Target, a DUF4783 domain-containing protein from Aureispira: MKTLLLLLVATTLYGQPDFKSVISAIKAGNTAGIGAYMDANVEVTVGDKDGIYAKSKAISVVSDFFKEHIPSNCSLVHSGAARDEASYYCIGNLSAKGAQYRVYIFFKKVGGTYLIQEMRFEKE

Starting binder, a nanobody (VHH): QVQLVETGGGLVQPGGSLRLSCAASGFTFSRAHMGWARQVPGKGLEWVSYIGYRGDYSYQDSVKGRFTISRDNAKSTVYLQMNSLKPEDTAVYYCATSYPPLLDSGGDASWGQGTQVTVSS

Co-folded model of the target and the binder:
């Protein structure tokens, strides 16, 4: 019992966002899969659209973007922590419809889970 | 039009310190991701440090613990405090509105003209 408890504590001390799952969902154009990691309100920037949306609307905004720019690849390029020690970010490279996009995703720990607070898709 | 102006370079002995500044204009600085890259003789361009607007930051392993990036949104200025300088830090330092590793790609990121840092006896 003590050994199992120690393993669980050690695992939670080194937790970080599931960057790979979110990047994989982007690669697949799986906006429902992305939505599983969203907080109740998410800031989304795609092209000239920039706004803070409820989760269901944020999913719609990203879905509309993927309809016009079908993803063919997305890779994790960089990730790191923020100074508040409760937030993380990652940077991805998205190939969509022959164009390259820099993807920025910001996560904050909410109730023990890292949830997306912001996503930016900026054409390169 | 985006404009970035680096200052604060110079000649310094090993173990010394310099503070670089990058004055920015022509874009919404408070919402920009900012960074420093350097052109080391013979090695090409490499990223040094990154600072976002949400408190996100990063450092290249070779400078961690010696360099500190900061920003002042009221002055539209990003800084790089460089302590415990070594000869291998000798480079032209550039400010950019970009993310790692794009800072070290030499791509279409907006760049200043650079400021020379020379660490030598």
């Amino acid at each position: 019992m003590k050994t199992l408890l120690l393993l669980l504590v050690a695992t939670t001390l080194y937790g970080q966002p599931d960057f790979k799952s979110v990047i994989s969902a982007i690669k697949a154009g799986n906006t429902a899969g992305i939505g599983a990691y969203m907080d109740a309100n998410v800031e989304v920037t795609v092209g000239d659209k920039d706004g803070i949306y409820a989760k269901s609307k944020a999913i719609s905004v990203v879905s509309d973007f993927f309809k016009e720019h079908i993803p063919s690849n997305c890779s994790l390029v960089h990730s790191g922590a923020a100074r508040d020690e409760a937030s993380y970010y990652c940077i991805g490279n998205l190939s969509a419809k022959g164009a390259q996009y820099r993807v920025y995703i910001f996560f904050k720990k909410v109730g023990g889970t890292y949830l997306i607070q912001e996503m930016r898709f900026e054409k390169e | 039009q985006v404009q970035l102006v680096e200052t604060g370079g110079g000649l310094v002995q090993p173990g010394g310190s310099l503070r670089l500044s990058c004055a920015a204009s022509g874009f919404t600085f408070s919402r920009a991701h900012m960074g420093w890259a350097r052109q080391v003789p013979g090695k090409g361009l490499e990223w040094v440090s990154y600072i976002g607007y949400r408190g996100d930051y990063s450092y290249q392993d070779s400078v961690k613990g010696r360099f500190t990036i900061s920003r002042d949104n009221a002055k539209s200025t990003v800084y790089l405090q460089m302590n415990s300088l070594k000869p291998e830090d000798t480079a032209v330092y550039y400010c950019a509105t970009s993310y790692p590793p794009l800072l070290d790609s030499g791509g279409d990121a907006s760049w200043g003209q650079g400021t020379q840092v020379t660490v030598s006896s």

The site lies mainly on the target's β-strands. It offers an aromatic and aliphatic surface (Tyr89, Ile91, Tyr104, Phe106), a set of charged side chains (Glu43, Arg102, Glu118, Arg120, Glu122), and a segment running from Val77 and His78 into a loop at Arg83. The starting binder engages it with all three complementarity-determining regions (CDRs) and some framework. Numbering is sequential along each chain and follows no antibody scheme. All structures and effects on binding are computed, not measured.

## Mutant 1: position 31 with 50 and 57

In the mutant combining Arg31→Leu, Tyr50→Trp and Tyr57→Ile, predicted recognition of the target is far poorer than in the starting design, which remains the running best. Binder Arg31, in CDR1, forms salt bridges with target Glu43 and Glu118, although it lies near the like charge of Arg120. In CDR2, Tyr50 rests against target Tyr89 and Tyr57 against target Arg83. Leucine cannot pair with glutamate, a plausible cost, but the mutant has no reliable pose and the changes cannot be separated.

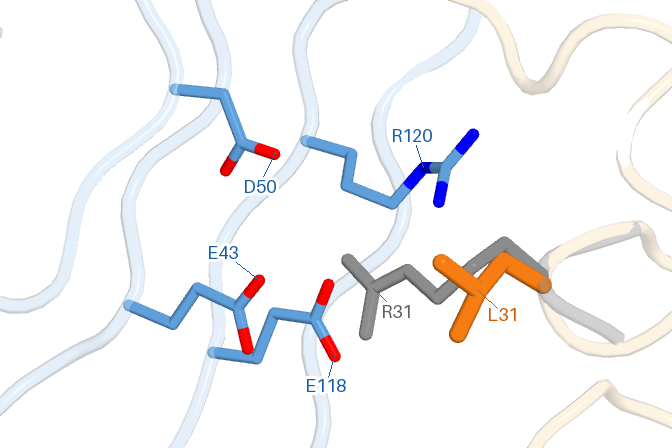
Arg31→Leu laid onto the earlier pose, with the old side chain gray, the new one orange, and target Glu43, Asp50, Glu118 and Arg120 blue. Here and below, any dashes link polar atoms that lie close in one sampled model; the description keeps to bonds found in a majority of the models.

## Mutant 2: positions 31 and 53

Modeling suggests that Arg31→Leu with Tyr53→Trp, versus the running best, greatly loosens binding. Tyr53, in CDR2, hydrogen-bonds to target Glu118 and Arg120. Tryptophan is bulkier and lacks its hydroxyl, so both changes may deprive the same charged patch of polar partners. No dependable complex is available to confirm this.

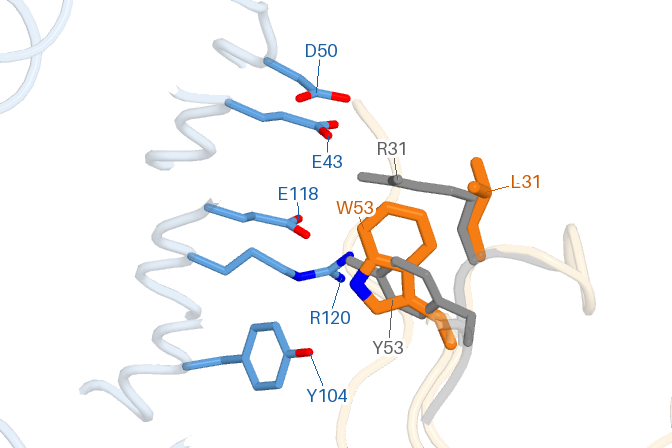
Arg31→Leu and Tyr53→Trp laid onto the earlier pose, with target Glu43, Tyr104, Glu118 and Arg120.

## Mutant 3: position 55

The binder is changed by Gly55→Tyr, and what follows for predicted binding is impairment. In the running best, this CDR2 glycine makes a main-chain hydrogen bond with the backbone of target Arg83. Glycine allows conformations that other residues resist, so tyrosine may distort the loop, though the mutant's placement is uncertain.

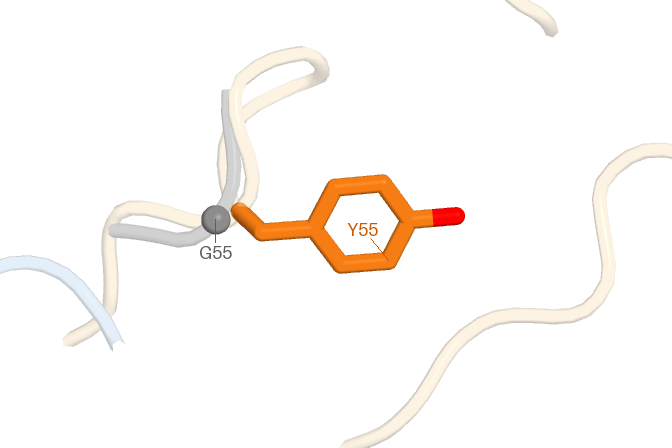
Gly55→Tyr, with no target residue close enough to be drawn.

## Mutant 4: positions 56 and 101

The mutant with Asp56→Val and Pro101→Glu, set against the running best, is predicted to be a far weaker binder. Asp56, in CDR2, lies against target Tyr89 and Phe106 and hydrogen-bonds to Tyr104, while Pro101, in CDR3, touches target Val77. The new contacts are unresolved. Valine cannot make a side-chain hydrogen bond, and glutamate brings charge to a nonpolar contact, so either could be responsible.

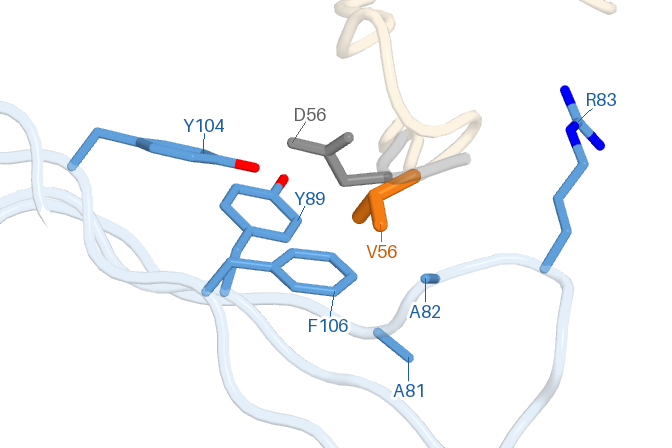
Asp56→Val laid onto the earlier pose, with target Arg83, Tyr89, Tyr104 and Phe106.

## Mutant 5: positions 55 and 99

With Gly55→Asn and Tyr99→Asp, computed recognition is far poorer than in the running best. Tyr99, in CDR3, covers target Ile91, Arg102 and Tyr104 and hydrogen-bonds to Glu122. Aspartate gives up the ring and might repel Glu122, while losing the glycine could disturb the backbone bond to target Arg83. Without a trustworthy pose, both remain conjectures.

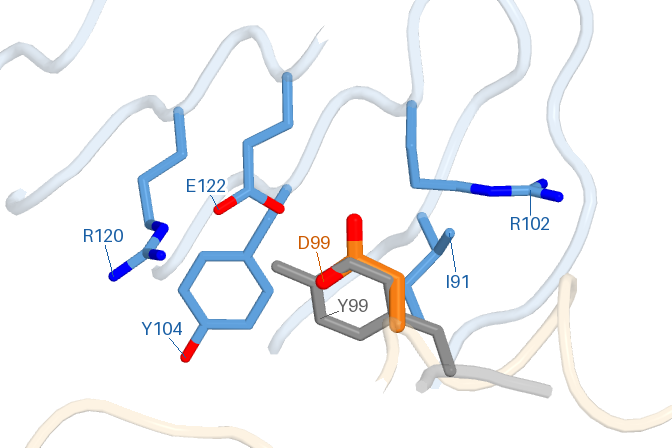
Tyr99→Asp laid onto the earlier pose, with target Ile91, Arg102, Tyr104, Arg120 and Glu122.

## Mutant 6: positions 31, 50 and 100

Modeling suggests that Arg31→Asn, Tyr50→Phe and Pro100→Leu together greatly loosen binding relative to the running best. They remove the charge that pairs with target Glu43 and Glu118, the hydroxyl of the ring beside target Tyr89, and a rigid CDR3 residue against target His78. The mutant cannot be placed reliably. Losing Arg31 is again a possible cause, but again other changes accompany it.

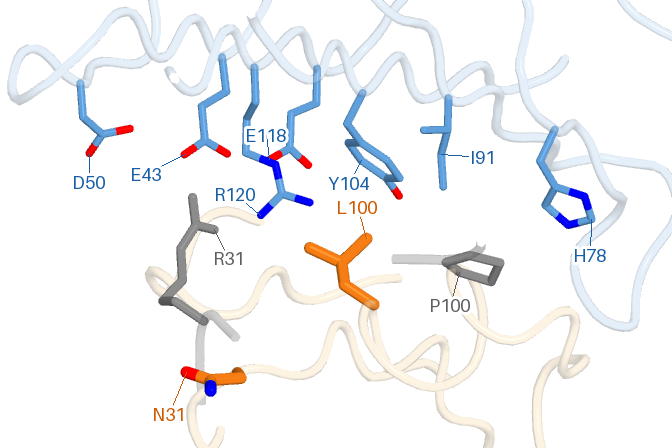
Arg31→Asn and Pro100→Leu, with target Glu43, His78, Ile91, Glu118 and Arg120.

## Mutant 7: position 103

The binder is changed by Leu103→Ile, and the expected result is impaired binding. This CDR3 leucine has no persistent target contact in the running best, and the mutant yields no convincing complex. The contacts do not explain the result.

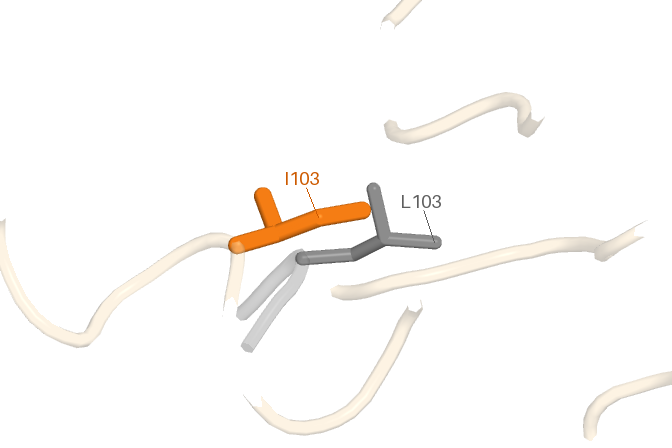
Leu103→Ile, with no target residue near enough to be shown.

## Mutant 8: positions 53, 57 and 102

The mutant with Tyr53→Glu, Tyr57→Phe and Leu102→Pro is predicted to bind far more weakly than the running best. Glutamate puts a negative charge where Tyr53 bonds to target Glu118, which suggests repulsion. Phenylalanine keeps the ring that meets target Arg83. Leu102 only grazes target Arg102 and Glu124, but proline could reshape CDR3. The pose is too uncertain to distinguish these effects.

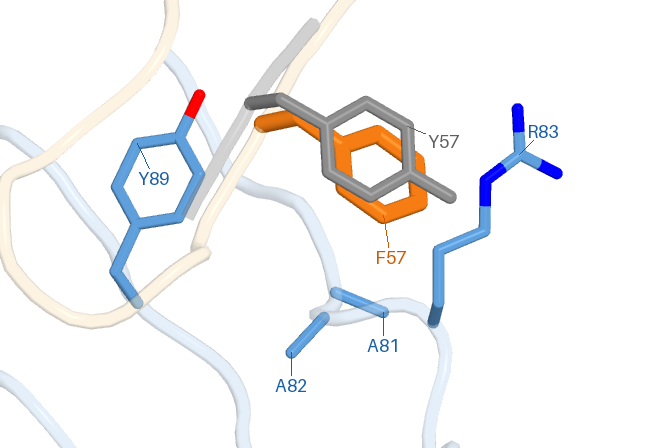
Tyr57→Phe, with target Ala81, Ala82, Arg83 and Tyr89.

## Mutant 9: positions 33 and 99

In the mutant with His33→Trp and Tyr99→Arg, predicted recognition is far better, and it replaces the starting design as the running best. In CDR1, His33 touches target Tyr104, whereas the larger tryptophan also reaches Arg120. Arg99 trades the tyrosine's packing for a salt bridge with target Glu122, despite the nearby positive charge of Arg120. Broader aromatic contact and charge pairing may both contribute, but neither is isolated.

The wider interface also shifts. Binder Tyr50 and Tyr59 gain hydrogen bonds to target Tyr89 and Arg83, respectively, and binder Tyr57 meets target Ala81. Binder Arg31 loses its salt bridge to Glu118, and binder Trp47 and Pro100 leave target His78.

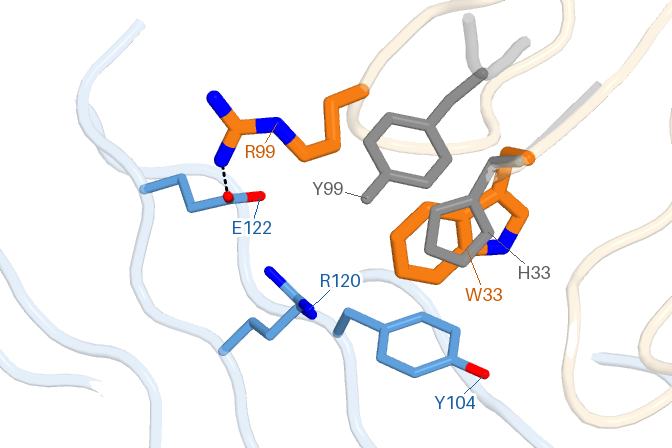
Tyr99→Arg and His33→Trp, with the old binder laid onto the new pose beside target Tyr104, Arg120 and Glu122.

## Mutant 10: position 57

Modeling suggests that Tyr57→Asn, versus the new running best, greatly loosens binding. The tyrosine lies along target Ala81, Ala82 and Arg83, and its backbone hydrogen-bonds to Tyr89. The mutant has no well-defined pose, but asparagine is probably too small and polar to cover that stretch.

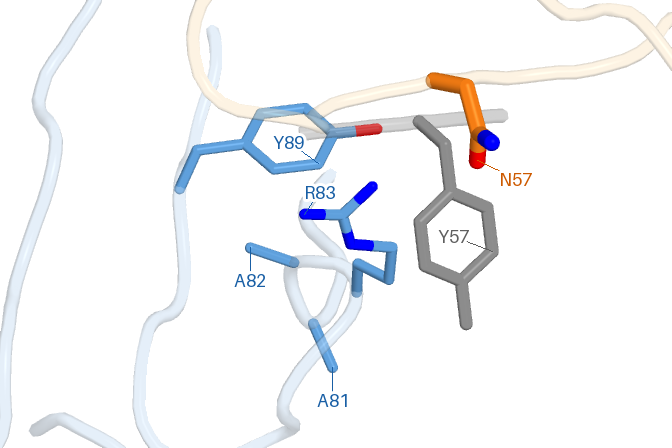
Tyr57→Asn, with target Ala81, Ala82, Arg83 and Tyr89.

## Mutant 11: position 56

The binder is changed by Asp56→Ile, and what follows for computed binding is severe impairment. In the running best, the aspartate sits against target Tyr89 and Tyr104 and hydrogen-bonds to the latter. Isoleucine's contacts cannot be assigned. Consistent with the valine in mutant 4, this position seems to need a hydrogen-bond acceptor despite its aromatic surroundings.

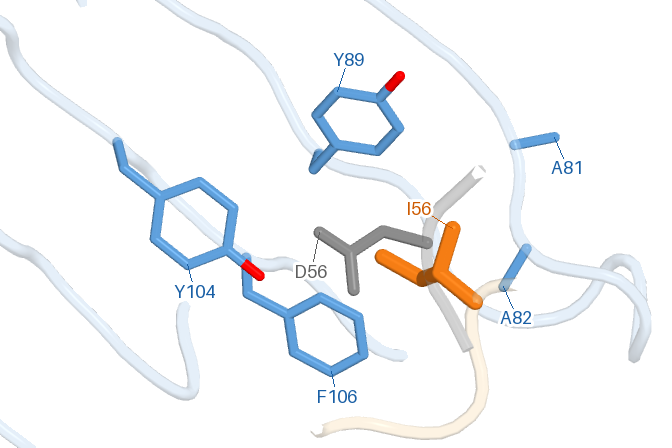
Asp56→Ile, with target Ala81, Ala82, Tyr89, Tyr104 and Phe106.

## Mutant 12: position 100

The Pro100→Met mutant, set against the running best, is predicted to be a stronger binder and is carried forward. Proline contributes a backbone hydrogen bond to target Arg102. Methionine instead lies against target Arg102, Tyr104, Arg120 and Glu122. Its flexible, uncharged side chain plausibly fills space between the tyrosine ring and the aliphatic stems of the charged residues.

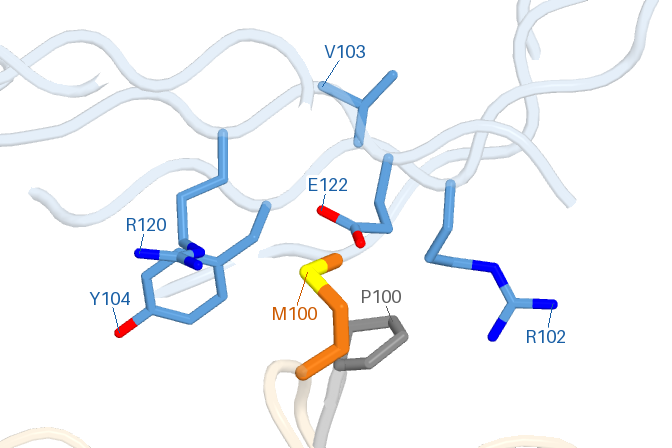
Pro100→Met, with target Arg102, Val103, Tyr104, Arg120 and Glu122.

## Mutant 13: position 106

In the Gly106→Ser mutant, predicted recognition is intact, about equal to that of the running best. Neither residue makes lasting contact with the target from this CDR3 position, which fits the neutral result. The change is not retained.

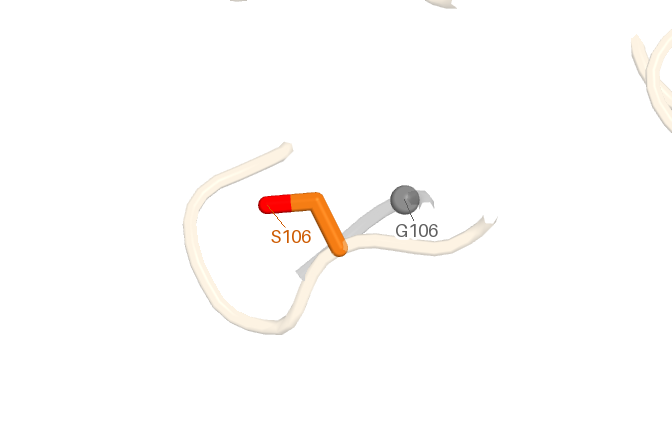
Gly106→Ser, with no target residue within drawing range.

## Mutant 14: position 101

The modeled complex suggests that Pro101→Lys, versus the running best, greatly loosens binding. The proline now rests on target Ile91 and Tyr104. Lysine exchanges that packing for a salt bridge with target Glu124, and binder Leu103 also loses contact with Ile91. The new ion pair apparently cannot repay the lost nonpolar contact and perhaps the lost loop rigidity.

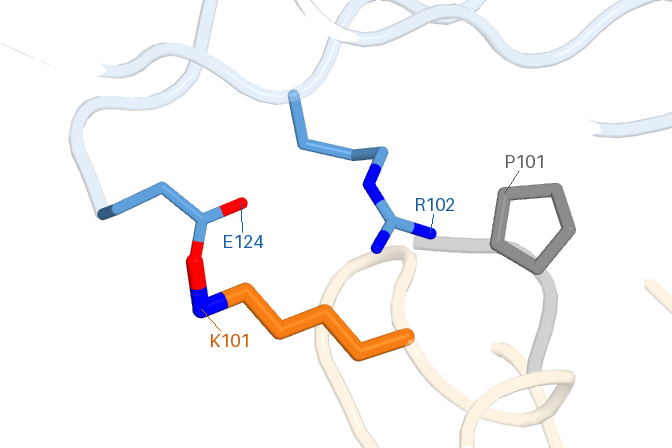
Pro101→Lys, with the old binder laid onto the new pose beside target Arg102 and Glu124.

## Mutant 15: positions 33, 103 and 109

The binder is changed by Trp33→Phe, Leu103→Ile and Ala109→Ile. Predicted binding is enhanced, and this mutant becomes the running best. Phenylalanine keeps the contacts with target Tyr104 and Arg120. Ile103 retains target Ile91 and adds His78, while CDR3 position 109 has no stable contact before or after. Binder Tyr53 gains packing against target Glu118, as does Met100 against target Val103, but Tyr50 loses its hydrogen bond to target Tyr89.

No single change can be credited. Leu103→Ile alone is unfavorable in mutant 7, so either its effect depends on context or the accompanying changes outweigh it.

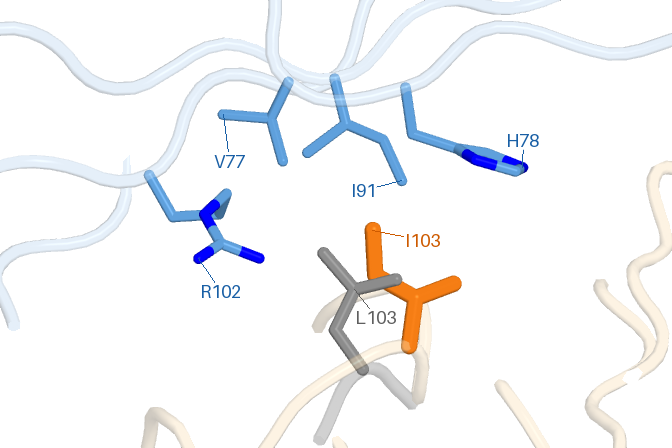
Leu103→Ile, with target Val77, His78, Ile91 and Arg102.

## Overall best design

Mutant 15 is the best design overall: QVQLVETGGGLVQPGGSLRLSCAASGFTFSRAFMGWARQVPGKGLEWVSYIGYRGDYSYQDSVKGRFTISRDNAKSTVYLQMNSLKPEDTAVYYCATSRMPLIDSGGDISWGQGTQVTVSS

It carries His33→Phe, Tyr99→Arg, Pro100→Met, Leu103→Ile and Ala109→Ile. Its interface is modeled with confidence, and it is predicted to bind far better than the starting design.

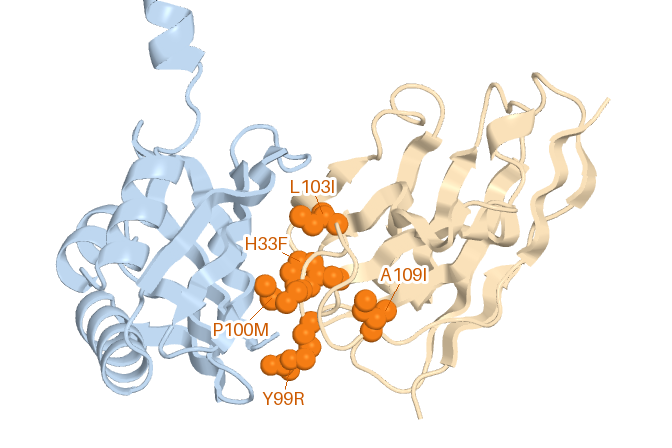
The whole final complex, with the target pale blue, the binder pale orange and the side chains that differ from the start as orange spheres.

## What the target wants

The predictions favor preserving the binder's CDR2. Tyr53 and Arg54 supply polar and positive partners for target Glu118, with Arg54 also reaching Glu43. Gly55 pairs with the backbone of target Arg83, Asp56 hydrogen-bonds to target Tyr104, and the Tyr57 ring covers target Ala81 to Arg83. In CDR1, they favor an aromatic ring at 33 against target Tyr104 and Arg120, and probably Arg31 opposite Glu43, although that arginine is never varied alone.

In CDR3, the favored combination is a positive residue at 99 for target Glu122, a flexible nonpolar chain at 100, proline at 101 on target Ile91 and Tyr104, and an aliphatic residue at 103. Binder Asp104 adds a salt bridge with target Arg102.

The predictions argue against a bulky residue at 55, a branched hydrophobe at 56, a small polar residue at 57, and trading the packing at 101 for a salt bridge. Acidic residues at 53 or 99 also look unfavorable, though that evidence comes only from combined changes.